# Mutating a nanobody against a MarR-type helix-turn-helix protein

The target is an HTH marR-type domain-containing protein from Alphaproteobacteria.

Target sequence: MNMRELENIYPSILKTIRSDKKDLTERQKGVLLTVYLMEDLQTVKSLSKHLGVSKAAISRAIDTLESYGFIRRLPDKRDKRSIIVNKTVQGKVYIDNWNESLVNPTNN

Starting nanobody, numbered sequentially rather than by an antibody scheme: EVQLVESGGGLVQAGESLRLSCAASGSTFSKGTYGWYRQPPGKQREGVAAILRSGSTVYAESVKGRFAISKANAKNTVYLQMNSLRPEDTAVYYCKVFRGPASYWGQGTQVTVSS

The predicted pose of the binder on its target:
Amino acid sequence: MNMRELENIYPSILKTIRSDKKDLTERQKGVLLTVYLMEDLQTVKSLSKHLGVSKAAISRAIDTLESYGFIRRLPDKRDKRSIIVNKTVQGKVYIDNWNESLVNPTNN
Amino acid sequence: EVQLVESGGGLVQAGESLRLSCAASGSTFSKGTYGWYRQPPGKQREGVAAILRSGSTVYAESVKGRFAISKANAKNTVYLQMNSLRPEDTAVYYCKVFRGPASYWGQGTQVTVSS
């Protein structure tokens, strides 16, 4: 069996495990990447719809990501019952470091 | 390991400018992502600005248009130019570098802005 694709990402996974970086669940990664990679502003509702999970599950993922400083909740001025999920400097640094680890998995 | 030394802090009046410097040693400077963080009195440390390996920059909303992060690769130094300073910018300012799986903090430099 050709394992080339797995062999390419394996060093990046090891690098993350060996680092001080937070070990995120797949749901947390999904929320974080959606917020940082998509152009549209994200709300709890839009994330729930996009990821296909309940608003409660989204809120729990946001709690964790916010506690790490990777995102921030703000009230949606257009709809006060809604929450905008904003980017932070710390989160952008985390995302860029993650992307770097995929490109240069052996770079220290 | 990387060692970071901040300098350039001090006491200034509102509306004035300061430039902070962060000298990096012990590692390949150009391969790091650098950030400036601050800890206001009695508050948690917060991100202010970052400069990526590409040279792209990121800013907190509260400082956009007033602060500028830059780096001088020949001097292994990251700068934070702080213009139109306000009393709420009062904080200890820290430099941070991300190098692969590791990150390092400087010891901090005090900035005090009086009205």

All structures and binding effects here are computed predictions, not laboratory measurements.

## Round 1: P101E

The starting nanobody is our first template, and P101E replaces a proline in its CDR3 with glutamate. The template has no reliable placement on the target, so Pro101 has no contacts we can assign.

The predicted binding verdict on P101E is steady. The variant cannot be placed reliably either, and the template stays.

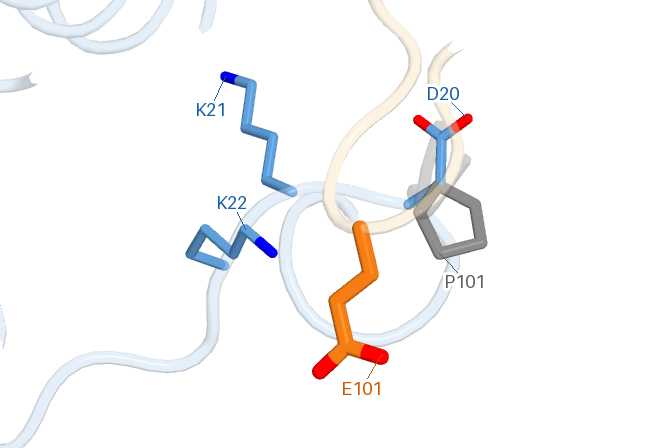
P101E near target Asp20, Lys21 and Lys22, with the old binder laid onto the new pose, the old side chain gray, the new one orange and target residues blue. The close-ups each come from a single predicted structure, whose polar contacts are dashed; only those that persist from model to model count as bonds in the text.

## Round 2: P101A

P101A exchanges the same proline, still without a known partner, for alanine.

On the matter of P101A, modelled binding is essentially unaffected. Releasing the backbone from the proline ring does not settle the complex, so we keep the template.

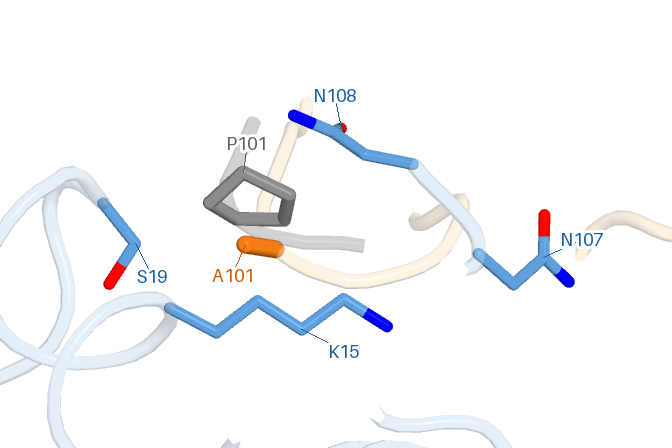
P101A with target Lys15, Ser19, Asn107 and Asn108.

## Round 3: R99S

R99S trades a long, positive CDR3 side chain for a short hydroxyl. Arg99 has no trustworthy contacts in the unsettled template.

The R99S variant brings no real gain or loss in predicted binding. Its position on the target remains uncertain, and it is set aside.

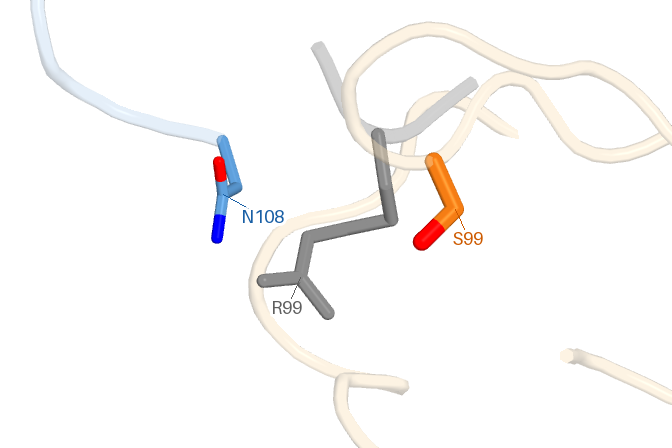
R99S with target Asn108.

## Round 4: R99N

R99N puts a neutral amide in place of that same arginine.

Following R99N, the complex shows about the same computed binding and still no dependable arrangement, so the template stands. Comparisons between such uncertain models say little about what a position needs.

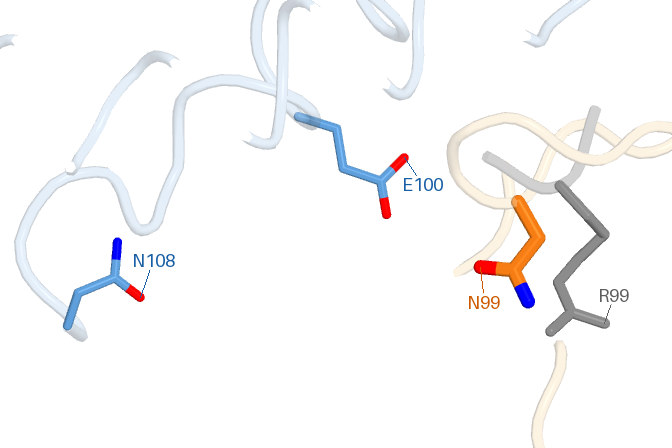
R99N with target Glu100 and Asn108.

## Round 5: G100N

G100N adds a side chain at Gly100 of CDR3, another residue with no assignable partner.

Introducing G100N is predicted to raise binding, and the variant becomes the template. There is now an interface to read, with the binder's Asn100 resting against target Lys15. Asparagine offers a polar surface and allows fewer backbone conformations than glycine, either of which may help the loop settle.

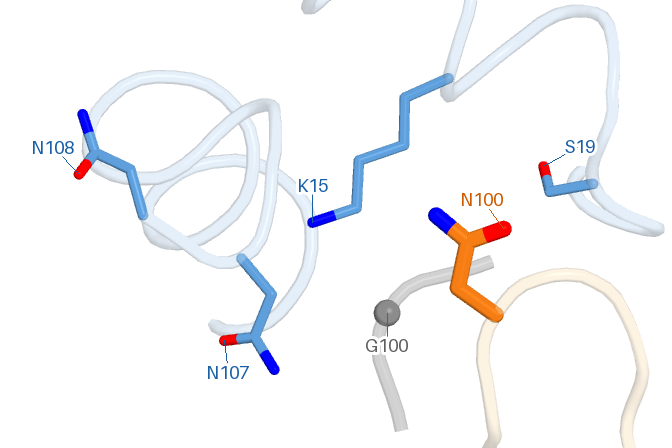
G100N with target Lys15, Ser19, Asn107 and Asn108.

## Round 6: T33I

T33I moves to CDR1, where Thr33 lies against target Val93 and hydrogen bonds to target Asn97. Isoleucine keeps the branched shape but has no hydroxyl.

The computed verdict on T33I is improved binding, and it joins G100N in the template. Ile33 gives up the hydrogen bond but contacts both Val93 and Asp96. Elsewhere, the backbone of binder Gly47 gains a hydrogen bond to target Gln90, while binder Arg53 gains contact with Asp96 and a backbone hydrogen bond to it. A larger nonpolar group probably suits Val93 and seats the nanobody better along this helix.

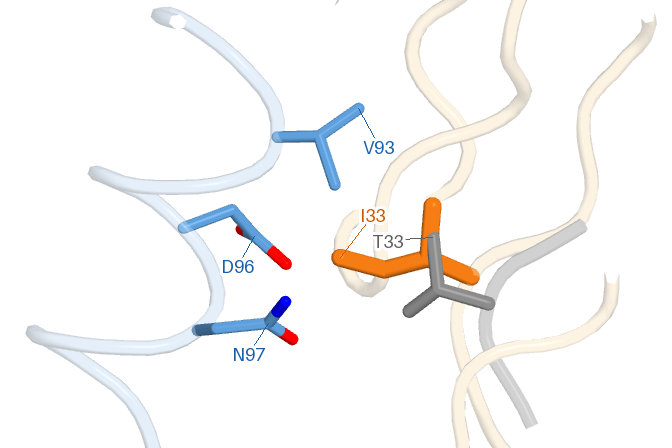
T33I with target Val93, Asp96 and Asn97.

## Round 7: A102S

A102S adds a hydroxyl to Ala102, a CDR3 residue that only grazes target Asp20.

With A102S, predicted binding is unaffected, and the template stays. Ser102 is just as marginal a neighbor of Asp20, so the hydroxyl apparently finds nothing useful to do.

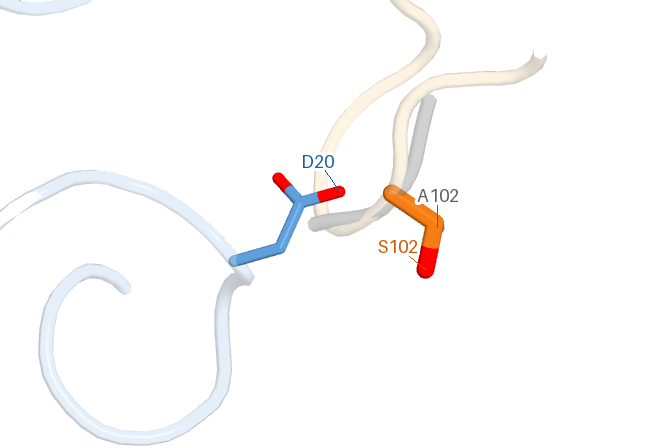
A102S with target Asp20.

## Round 8: L52I

L52I swaps a CDR2 leucine for its isomer. Leu52 sits against target Val93 and Asp96, the same pair that binder Ile33 touches.

The L52I variant is one to drop, as it is predicted to bind far worse. It no longer has a reliable placement. Size and hydrophobicity are unchanged, so I suspect shape: isoleucine branches closer to the backbone and may not fit the space leucine fills.

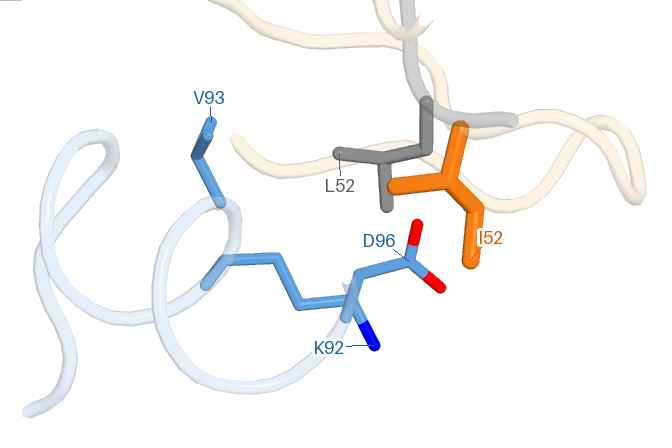
L52I with target Lys92, Val93 and Asp96.

## Round 9: S103P

S103P puts proline at Ser103 of CDR3, which hydrogen bonds to target Asp20 through both backbone and side chain.

Following S103P, the complex shows severely impaired binding in the prediction, and we keep serine. The model loses any clear binding arrangement. Proline has neither a hydroxyl nor a backbone NH, so it plausibly breaks both links to the target loop, and it may distort CDR3 too.

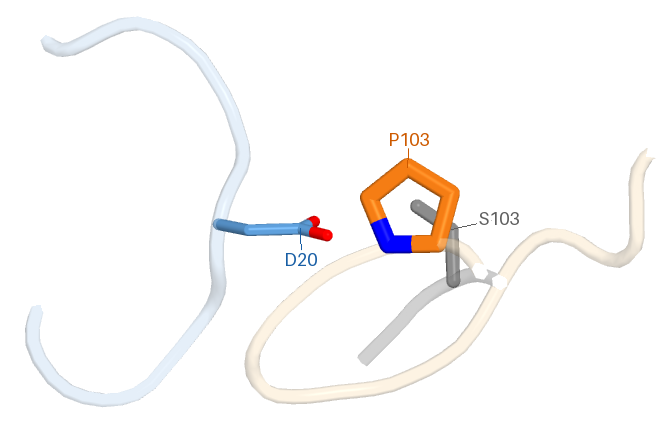
S103P with target Asp20, the variant laid onto the earlier design's pose.

## Round 10: L52P

L52P returns to the binder's Leu52, replacing its contact with target Val93 and Asp96 with a compact ring.

Introducing L52P is expected to lower binding sharply, so the template stays. No dependable pose remains. Proline lacks leucine's reach and constrains the backbone, and either could spoil the fit of CDR2 against the helix.

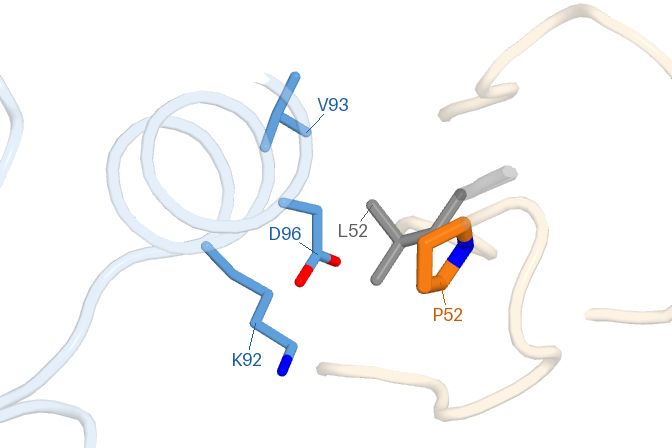
L52P with target Lys92, Val93 and Asp96.

## Round 11: L52F

L52F offers target Val93 and Asp96 an aromatic ring in place of the leucine they touch.

The modelled verdict on L52F is worsened binding, and leucine is retained. Phe52 keeps both contacts and also reaches target Lys92. However, binder Gly47 loses its backbone hydrogen bond to Gln90, and binder Arg53 loses its backbone hydrogen bond and packing with Asp96. These are the very interactions that arrived with T33I, which suggests that the ring nudges the nanobody out of its seat.

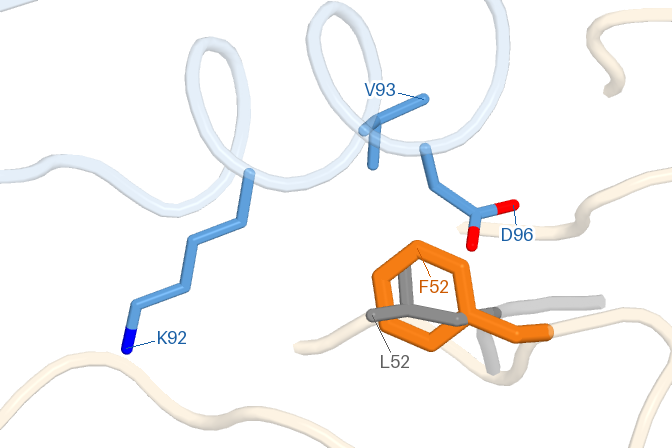
L52F with target Lys92, Val93 and Asp96.

## Round 12: L52W

L52W places the largest side chain, tryptophan, where Leu52 meets target Val93 and Asp96.

On the matter of L52W, predicted binding suffers badly, and the template stands. The variant cannot be placed with confidence, perhaps because the indole is too bulky. Taken together, these substitutions suggest that the site needs leucine's particular shape as well as its nonpolar character.

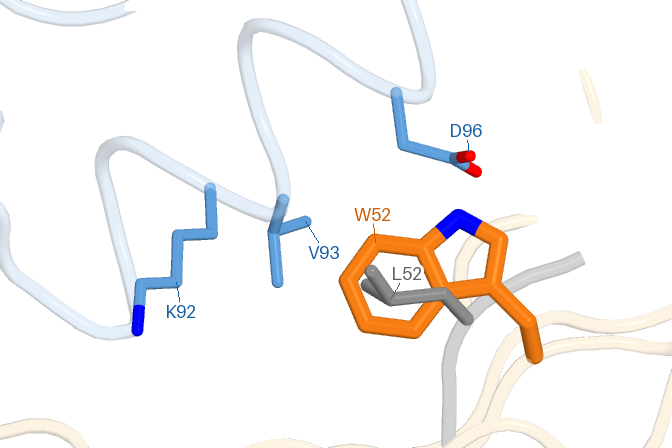
L52W with target Lys92, Val93 and Asp96, the variant laid onto the earlier design's pose.

## Round 13: R53F

R53F replaces a well-connected CDR2 residue. Arg53 lies along target Asp96, Asn97 and Glu100. Its side chain forms a salt bridge with Asp96 and a hydrogen bond to Asn97, and its backbone also bonds to Asp96.

The R53F variant is computed to bind about as well as the template, which we keep. Phe53 loses the salt bridge and the side-chain hydrogen bond, but preserves the backbone bond and covers the same residues. Binder Ile33 also picks up contact with Asn97. Covering this surface and keeping the backbone bond may therefore matter more than the charge.

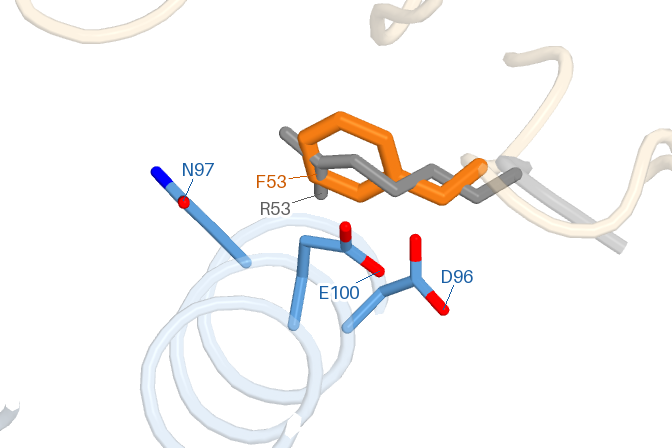
R53F with target Asp96, Asn97 and Glu100.

## Round 14: A102Y

A102Y puts a large aromatic residue at Ala102, which merely brushes target Asp20.

Following A102Y, the complex shows essentially unchanged predicted binding, and alanine stays. Tyr102 only skims target Arg18 and Asp20, while binder Phe98 gains a contact with target Lys21. With both serine and tyrosine tolerated, position 102 seems to lie at the rim of the interface.

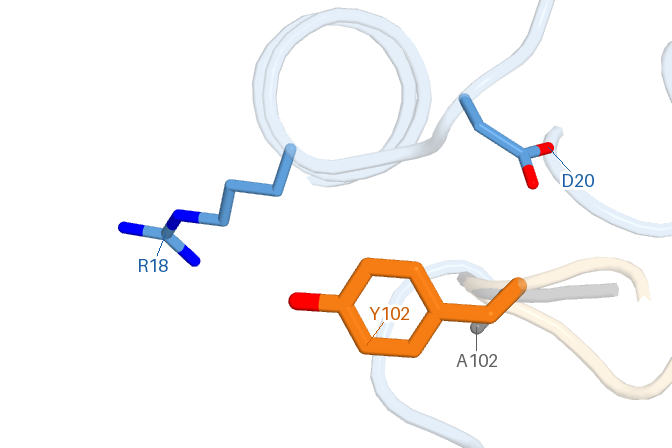
A102Y with target Arg18 and Asp20.

## Round 15: P101Y

P101Y revisits the binder's Pro101. In the present template it rests against target Ser19 and shares a backbone-to-backbone hydrogen bond with target Asp20.

Introducing P101Y is predicted to lower binding greatly, so proline remains. The variant has no well-defined pose. Proline may hold CDR3 in shape for that backbone pairing, or tyrosine may simply be too large. The neutral results with glutamate and alanine cannot decide this, because that earlier template had no settled interface to lose.

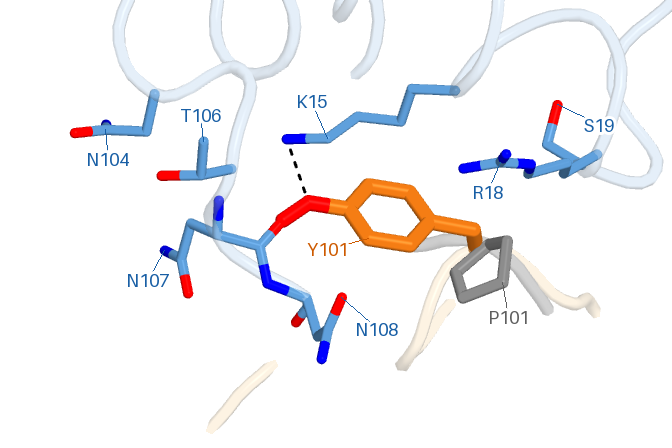
P101Y with target Lys15, Arg18, Ser19, Asn104, Thr106, Asn107 and Asn108.

## Round 16: F98S

F98S replaces an aromatic ring in CDR3 with a small polar side chain. Phe98 leans on target Asn97.

The predicted verdict on F98S is greatly improved binding, and it enters the template alongside T33I and G100N. Ser98 hydrogen bonds to Asn97. The binder's Arg99 backbone and Ser103 both gain hydrogen bonds to target Lys21, and binder Arg53 adds one to the backbone of Asp96. A hydroxyl is a natural partner for the asparagine amide, and removing the ring probably lets CDR3 sit closer to the target loop.

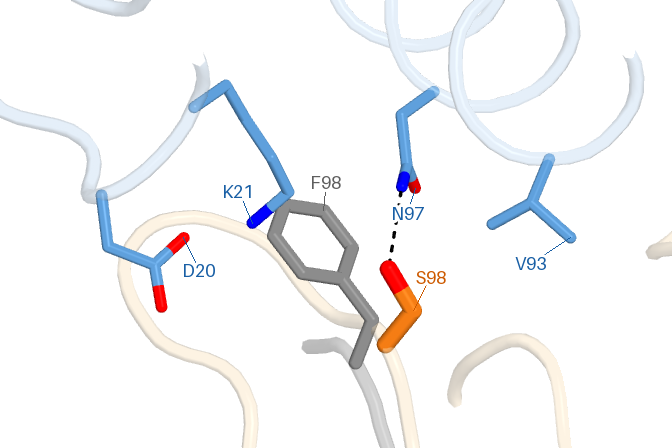
F98S with target Asp20, Lys21, Val93 and Asn97.

## Round 17: T28D

T28D introduces a negative charge at Thr28 of CDR1, which makes no persistent contact with the target.

With T28D, modelled binding is unaffected, and the template stays. Asp28 finds no lasting partner either, so the position is probably too distant to matter.

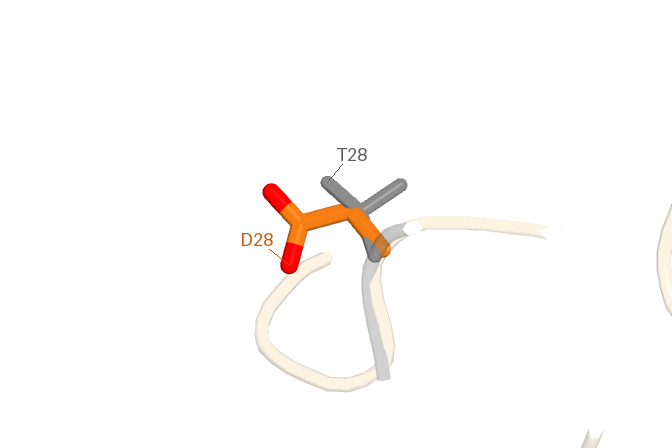
T28D, with no target residue close enough to be drawn.

## Round 18: R53P

R53P puts proline at the binder's Arg53. The arginine covers target Asp96, Asn97 and Glu100, with a salt bridge to Asp96 and hydrogen bonds to both Asp96 and Asn97.

The R53P variant is predicted to bind far worse and is dropped. Pro53 makes no stable contact with the target. Binder Leu52 also loses touch with Val93, and the hydrogen bonds from binder Ser98 to Asn97 and from the Arg99 backbone to Lys21 disappear. Phenylalanine was tolerated here, so lost charge is an unlikely explanation. More likely, proline can neither donate a backbone hydrogen bond nor cover the helix.

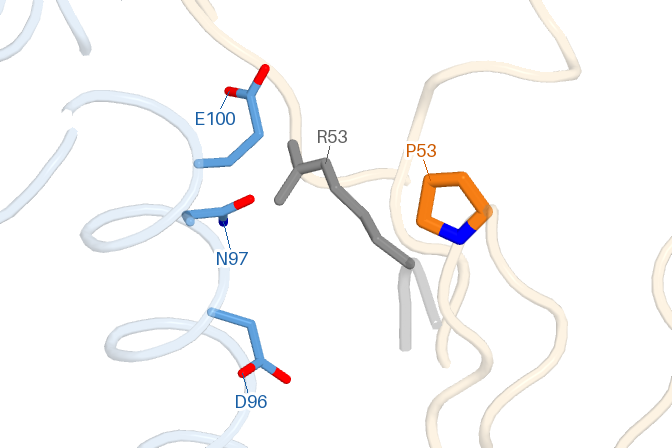
R53P with target Asp96, Asn97 and Glu100.

## The resulting design

The best design carries T33I/F98S/G100N. It is predicted to bind far better than the starting nanobody, although confidence in its modelled interface is only moderate.

Final sequence: EVQLVESGGGLVQAGESLRLSCAASGSTFSKGIYGWYRQPPGKQREGVAAILRSGSTVYAESVKGRFAISKANAKNTVYLQMNSLRPEDTAVYYCKVSRNPASYWGQGTQVTVSS

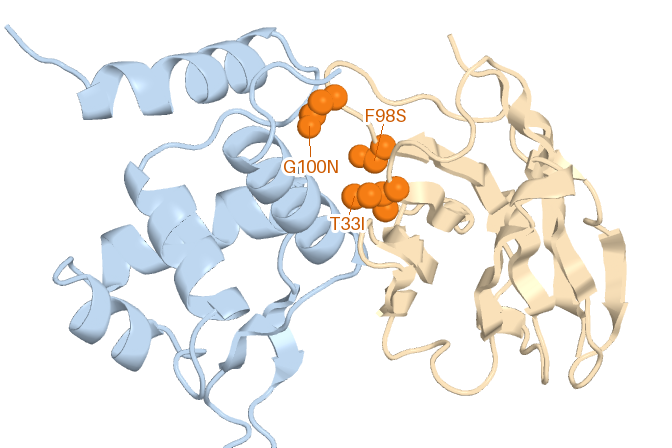
The whole final complex, with the target pale blue, the binder pale orange and the side chains that differ from the start as orange spheres.

## What this target wants from a binder

The predictions favor a binder that grips both the target helix spanning Val89 to Glu100 and the loop from Ser19 to Lys21.

On the helix, they favor aliphatic side chains against Val93 and Asp96: isoleucine at binder position 33 and specifically leucine at 52. Position 53 appears to need a large side chain, with arginine or phenylalanine both serving, and a backbone free to hydrogen bond to Asp96. Binder Val58 against Val89 and Lys92, and framework Tyr37 and Gly47 against Gln90, extend the contact, though none was mutated.

In CDR3, the models favor small polar residues and backbone hydrogen bonds. Ser98 pairs with target Asn97, while Asn100 touches target Lys15 and bonds to target Glu100. Pro101 rests on Ser19 and Asn108 and pairs its backbone with Asp20. Ser103 bonds to Asp20 and Lys21, and the Arg99 backbone also holds Lys21. Binder positions 28 and 102 look tolerant but offered no gain.

The predictions argue against proline at 52, 53 or 103, against isoleucine or aromatic rings at 52, and against a bulky ring at 98 or 101.